Designing a minibinder for archaeal 50S ribosomal protein L6

The target is 50S ribosomal protein L6 from Archaea: MKKKIEEVVELGEGVEASYSEGMLKLRKGDVELERKLFSPEIKIEVSDGKIRIFCERGNKNQLKKIKTFRGHVENMLKGLDKEFEYVLEICSVHFPMNVSVEGQELVIKNFLGEKIPRRARILPGVKVEVKGNNVVVSSHSIEAAGQTAANIELATRVRKRDRRIFQDGIYITAKPE

The starting binder is: SAEEEARMHVLRILRYFFHRFIEDEGARTLAEKERAGERFMREIPEGMREFMRAFGVSIPLEEVREFLFRSLQ

Co-folded model of the target and the binder:
């Protein structure tokens, strides 16, 4: 059975929003975020300090997608006020790693004794800071922070993994809520 | 303190591997995860001691067990 399904998200004070060609843009002060939110049967309207996410005739599939879109909008709103933070832990059991930020890359030297450094791309708008045994990745965009954290963890990926041996690597140990 | 930070660093990494082990076992229910966690504790006690030694940290395995199993909630 198909029926109208609607979710409404309040923008809050000081938030500017627009939706065009499947792209939602939010701005508050100097922070601007955008994300593609498009599905053929789901409509998004911005008016009167609210974002409406709805489907005129939807079933369980559209309900699921609408709730997902709402979640993304809520994360974008949270990101306008504060940065999302991922924490990675540097695990150097066998070979001391030298980890540093060089431009738009995290550079990892001496991984498993390798002479060629491993590198992880840092996405635009993402701040990466090496603090002792921690790598802290933060951004107003949860998506950009998460992707950068994933890039870092994957940079120390090894071809063979023995579940009984703890491997050197840089691992995500804390995610934003 | 620096000592407490080192202990938490080690514990968080052990937690990462604990959950990866459980995921690799295909455990989905809490009971299944607890059984996989018992296998983890049985199969890698030497590995855990070597790991802690490499970081200059000594945590009784009973305390490590409590930390790891609490994380299943």
């Amino acid at each position: 059975m198909k029926k109208k399904i609607e979710e409404v998200v309040e923008l809050g004070e000081g938030v500017e929003a627009s939706y065009s060609e499947g792209m939602l843009k939010l701005r508050k002060g100097d922070v601007e975020l955008e994300r593609k939110l498009f599905s053929p049967e789901i409509k998004i309207e911005v008016s009167d300090g609210k974002i409406r996410i709805f489907c005129e005739r939807g079933n369980k599939n559209q309900l699921k997608k609408i709730k997902t879109f709402r979640g993304h909008v809520e994360n974008m709103l949270k990101g306008l006020d504060k940065e999302f933070e991922y924490v990675l832990e540097i695990c150097s059991v066998h070979f001391p790693m030298n980890v540093s930020v060089e431009g738009q890359e995290l550079v990892i030297k001496n991984f498993l004794g390798e002479k060629i450094p491993r590198r992880a791309r840092i996405l635009p708008g993402v701040k990466v800071e090496v603090k002792g045994n921690n790598v802290v990745v933060s951004s107003h965009s949860i998506e950009a922070a998460g992707q950068t954290a994933a890039n870092i963890e994957l940079a120390t990926r090894v071809r063979k993994r023995d579940r009984r041996i703890f491997q050197d690597g840089i691992y995500i140990t804390a995610k934003p809520e | 303190s620096a000592e407490e930070e080192a202990r938490m660093h080690v514990l968080r990494i052990l937690r990462y591997f604990f959950h990866r082990f459980i995921e690799d076992e295909g455990a989905r229910t809490l009971a299944e995860k607890e059984r996989a966690g018992e296998r983890f504790m049985r199969e890698i006690p030497e590995g855990m001691r070597e790991f802690m030694r490499a970081f200059g940290v000594s945590i009784p395995l009973e305390e490590v067990r409590e930390f790891l199993f609490r994380s299943l909630q």

Structures and outcomes alike are computed, so each verdict rests on a predicted interface rather than an experiment.

Round 1 tries F17R+F51W. The binder's Phe17, in helix 1, rests on the target's Phe166 and Tyr171, while Phe51, in helix 2, touches target Cys91, Val93 and Phe166. The variant comes out far behind the starting baseline in the prediction, with no reliable placement. Charge or added bulk may suit this hydrophobic patch poorly.

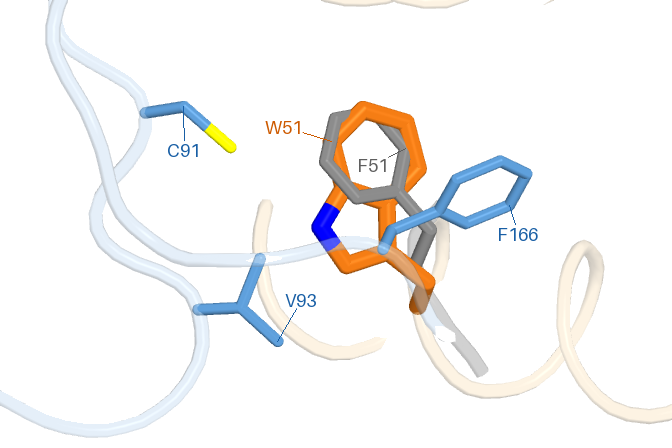
F51W overlaid on the earlier pose near target Cys91, Val93 and Phe166, with old side chains gray, new ones orange and target residues blue. The close-ups each come from a single predicted structure, whose polar contacts are dashed; the text follows the consensus of the predictions, so the two can differ.

Round 2 makes R12F+Y16F+E25R in helix 1. Arg12 forms a salt bridge with target Glu89, Tyr16 hydrogen-bonds to target Glu153, and Glu25 pairs with target Arg163. The design scores far below the baseline, and its position is uncertain. Three polar interactions lose a partner together, so none can be singled out.

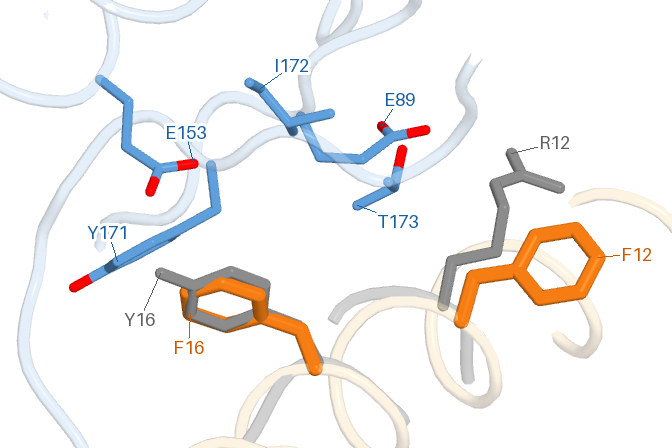
R12F and Y16F near target Glu89, Glu153, Tyr171 and Thr173.

Round 3 tests F17W+D24H, changing the ring against target Phe166 and Tyr171 and the acid beside target Arg163. It falls behind, without a dependable predicted arrangement. Tryptophan may be too large here, or the acid may be missed next to arginine.

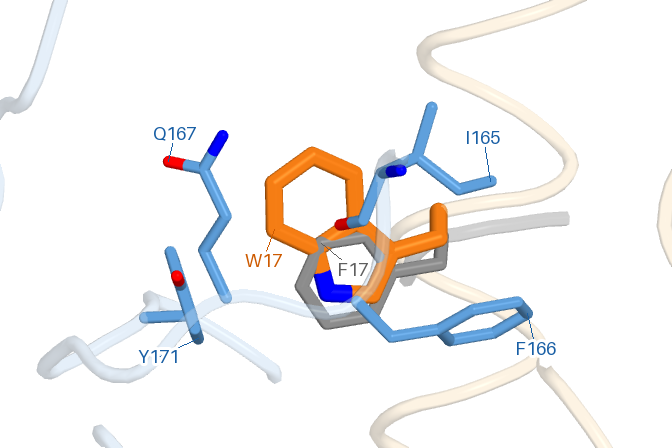
F17W near target Ile165, Phe166 and Tyr171.

Round 4 brings F40L+F51M to helix 2, where both phenylalanines touch target Phe166. The prediction is about level, and the baseline stays. Leu40 meets target Ile165, while Met51 keeps Val93 and Phe166 but loses Cys91. Staying hydrophobic seems sufficient in this combination.

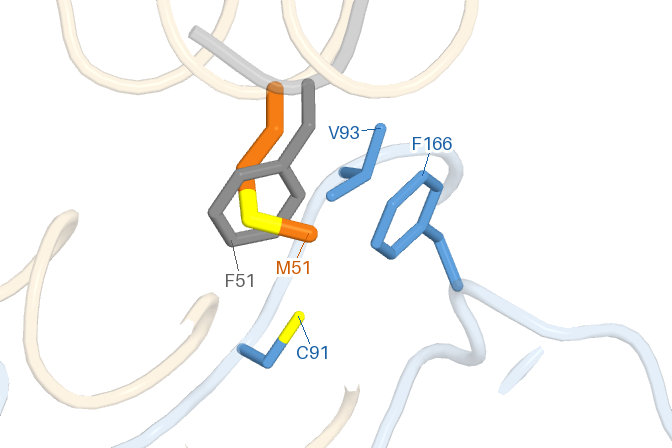
F51M near target Cys91, Val93 and Phe166.

Round 5 combines Y16F+F51M. Besides its hydrogen bond to target Glu153, Tyr16 lies against target Tyr171. This pair scores below the baseline and cannot be placed with confidence. Since Met51 is tolerated in round 4, suspicion falls on the lost tyrosine hydroxyl, although Met51 had a different companion there.

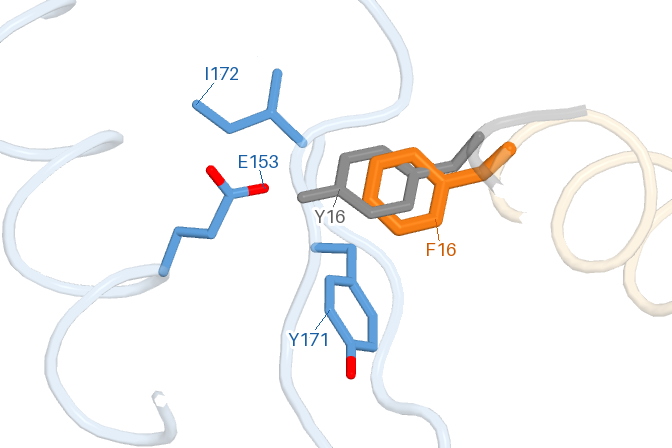
Y16F near target Glu153, Tyr171 and Ile172.

Round 6 introduces F51L+F55L, replacing two helix 2 rings that cover target Cys91 and Val93. The result is roughly a tie, leaving the baseline unchanged. Leu51 holds only target Phe166 and Leu55 grazes Ser92, but binder Ala54 now reaches Val93, perhaps compensating for the smaller side chains.

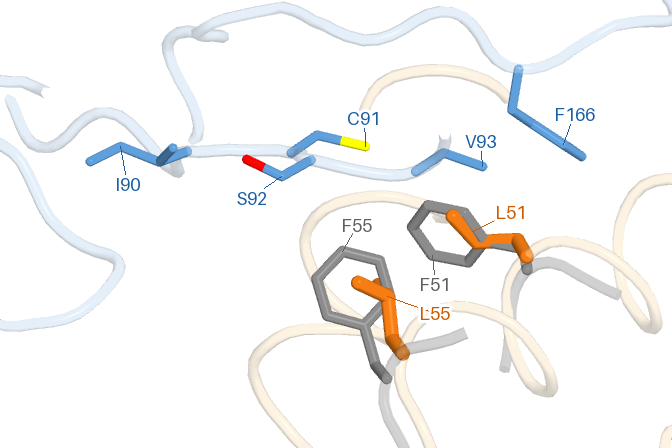
F51L and F55L near target Cys91, Ser92, Val93 and Phe166.

Round 7 tries I44N+G47L in helix 2. Ile44 leans on target Arg164, and Gly47 only brushes target Phe166. The variant comes out far ahead in the prediction and becomes the baseline. Both new residues contact Phe166, while binder Glu25 loses its salt bridge. Leucine plausibly fills space beside the ring that glycine left empty, and it also favors a helix, but the two mutations share the credit.

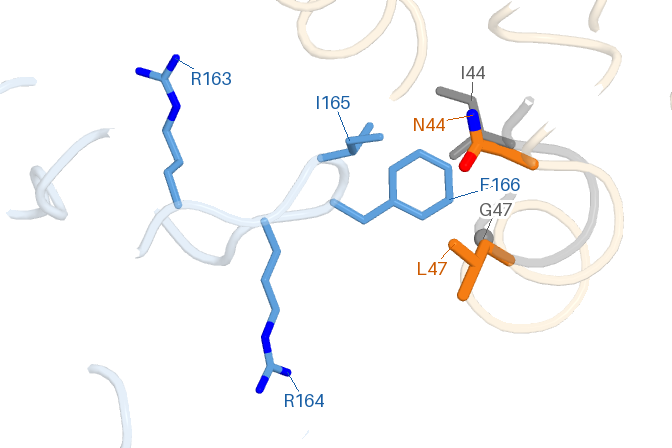
I44N and G47L near target Arg164, Ile165 and Phe166.

Round 8 makes F17Q+F21Y+D24L. In the new baseline, Phe17 touches target Cys91, Phe166, Gln167 and Tyr171, Phe21 touches Ile165, and Asp24 forms a salt bridge with Arg163. The design lands far behind, with no trustworthy pose. Putting a polar amide in the hydrophobic center and removing a charge pair are both plausible costs.

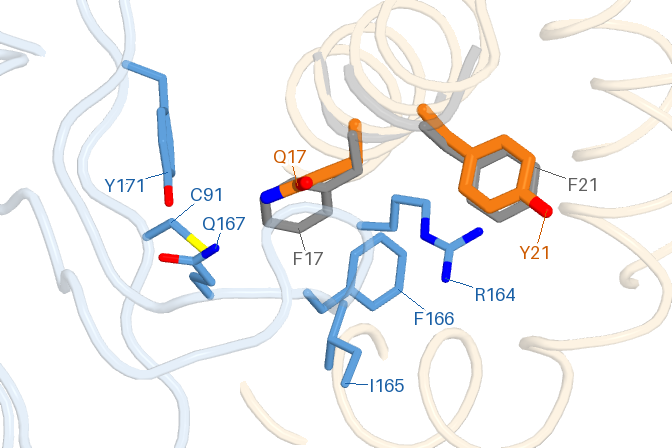
F17Q and F21Y near target Cys91, Ile165, Phe166 and Tyr171.

Round 9 tests L14W+F51W, enlarging two residues that flank target Phe166, one from each helix. It scores far below the baseline. Both tryptophans keep their predecessors' partners, but binder Arg12 and Arg15 lose target Thr173, and binder Phe40 loses Ile165. The bulk may shift the helices, and a new hydrogen bond from binder Glu50 to target His94 does not make up for it.

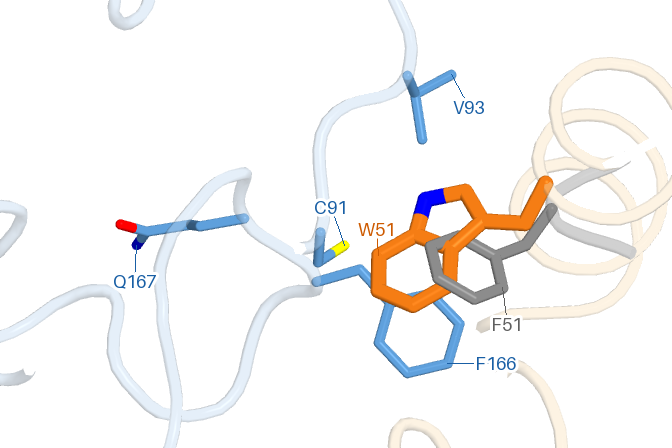
F51W near target Cys91, Val93, Phe166 and Gln167.

Round 10 introduces E25K+A54S. Glu25, in helix 1, now has no lasting target contact, and Ala54, in helix 2, just skims target Val93. The pair comes out ahead and is carried forward. Lys25 remains free, Ser54 still skims Val93, and binder Phe40 loses target Ile165, so the contacts do not explain the gain.

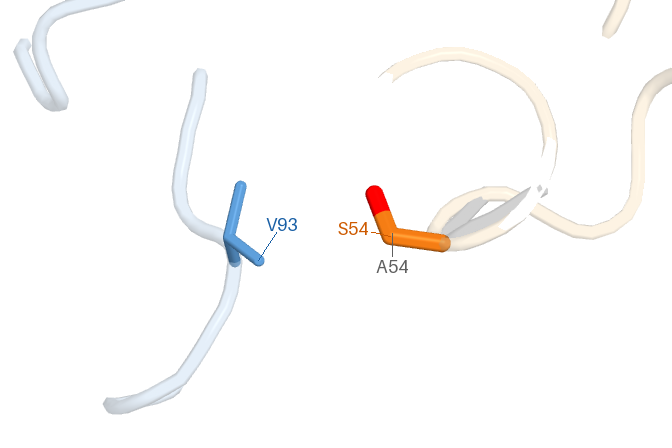
A54S beside target Val93.

Round 11 tries H9L+M48D. His9, in helix 1, hydrogen-bonds to target Glu89 and the backbone of Ile90, while Met48, in helix 2, sits against target Phe166. The prediction puts this far behind and finds no convincing placement. Leucine's side chain cannot make those bonds, and aspartate brings charge beside an aromatic ring; either could be responsible.

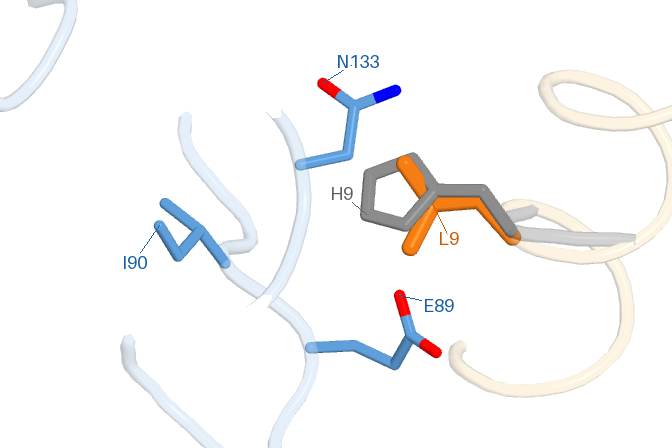
H9L overlaid on the earlier pose near target Glu89, Ile90 and Asn133.

Round 12 makes A2P+I13L+E46D. Of the old residues, only Ile13 in helix 1 steadily touches the target, at Glu89 and Cys91. The variant scores above the baseline and replaces it. Leu13 keeps both partners, Pro2 and Asp46 make no lasting contact, and binder Phe21 loses target Ile165. Leucine may fit the helix or the target's strand better, but the contacts leave the cause open.

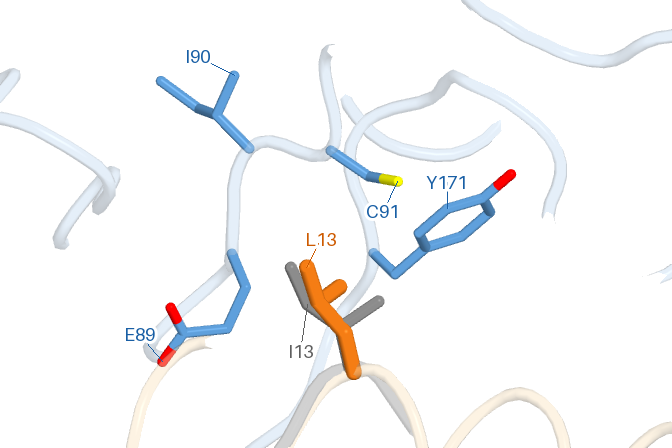
I13L near target Glu89, Cys91 and Tyr171.

Round 13 tests H9R+D24Y, altering the histidine bonded to target Glu89 and the aspartate paired with target Arg163. It comes out behind. Arg9 forms a salt bridge with Glu89 and keeps the bond to the Ile90 backbone, but Tyr24 finds no steady partner, and binder Phe17 loses target Cys91. Giving up the Arg163 pairing may outweigh the new one, or the longer arginine may disturb nearby packing.

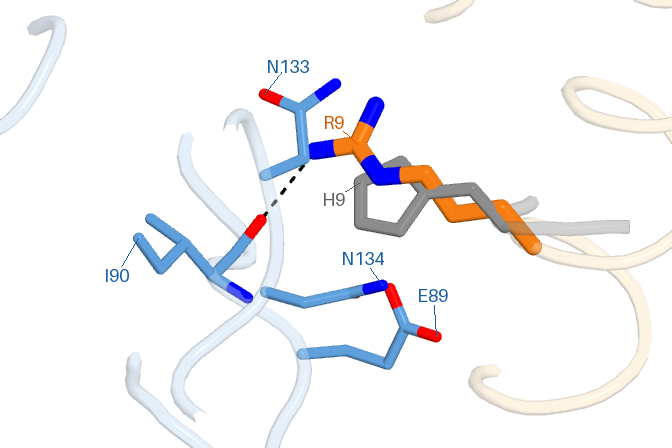
H9R near target Glu89, Ile90 and Asn133.

Round 14 brings L47V+F55Y to helix 2, where Leu47 contacts target Phe166 and Phe55 contacts target Val93. The design scores below the baseline. Val47 still reaches Phe166, while Tyr55 trades the Val93 contact for a hydrogen bond to the target's Ser92 backbone. Valine's shorter reach or that lost packing may be the cost.

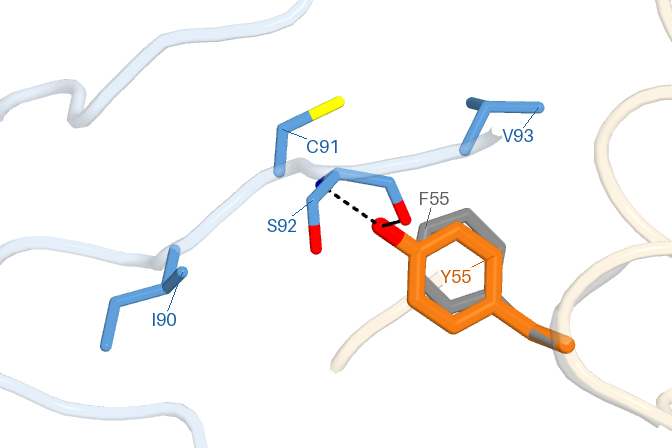
F55Y near target Cys91, Ser92 and Val93.

Round 15 tries L47Q+F51M. Both old residues touch target Phe166, and Phe51 also spans Cys91 and Val93. The variant falls far behind in the prediction. Both replacements reach Phe166, but Met51 loses the other two partners. Given round 4, polar Gln47 against the ring is the likelier culprit, though methionine may also fit this baseline less well.

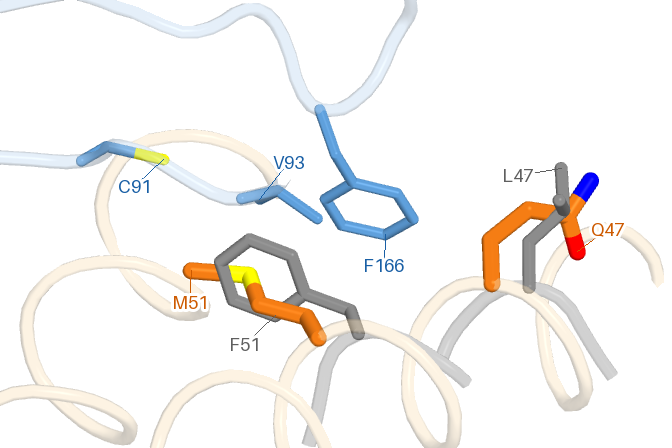
L47Q and F51M near target Cys91, Val93 and Phe166.

Round 16 makes L13N+F17L. Leu13 lies against target Glu89 and Cys91, and Phe17 against Cys91, Phe166 and Tyr171. It scores far below the baseline, with no settled position on the target. One residue turns polar and the other loses its ring, probably leaving the hydrophobic center poorly covered.

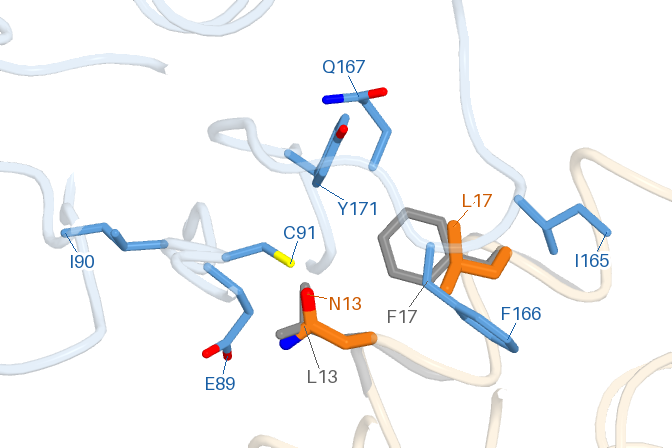
L13N and F17L overlaid on the earlier pose near target Glu89, Cys91, Phe166 and Tyr171.

The best design is the one from round 12. It carries A2P+I13L+E25K+I44N+E46D+G47L+A54S, has a confidently predicted interface, and comes out far ahead of the start.

Its sequence is: SPEEEARMHVLRLLRYFFHRFIEDKGARTLAEKERAGERFMRENPDLMREFMRSFGVSIPLEEVREFLFRSLQ

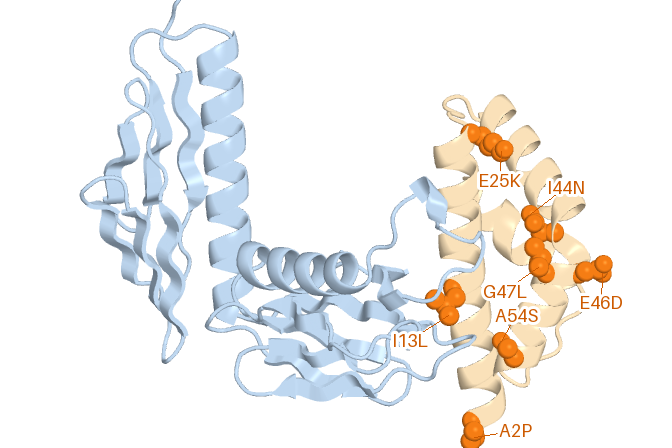
The whole final complex, with the target pale blue, the binder pale orange and side chains that differ from the start as orange spheres.

The predictions favor a binder that surrounds the target's loop residue Phe166, here with Leu14, Phe17, Phe40, Asn44, Leu47, Met48 and Phe51. All but Asn44 are hydrophobic. Phenylalanine is favored at 17, where every replacement tried belongs to a losing variant, and leucine at 47. Binder Leu13, Phe51 and Phe55 extend the cover over target Cys91 and Val93, and smaller hydrophobic residues at 51 and 55 can break even.

Around this center, the predictions favor polar partners: binder His9 and Arg12 for target Glu89, and Asp24 for target Arg163. Tyrosine is preferred at binder position 16, against target Tyr171, although its bond to Glu153 is absent from the final model.

The changes to avoid are tryptophan at binder positions 14, 17 or 51, polar or charged residues at 13, 17, 47 or 48, and loss of the acid at 24. Because mutations always came in groups, these preferences are inferences from the predictions.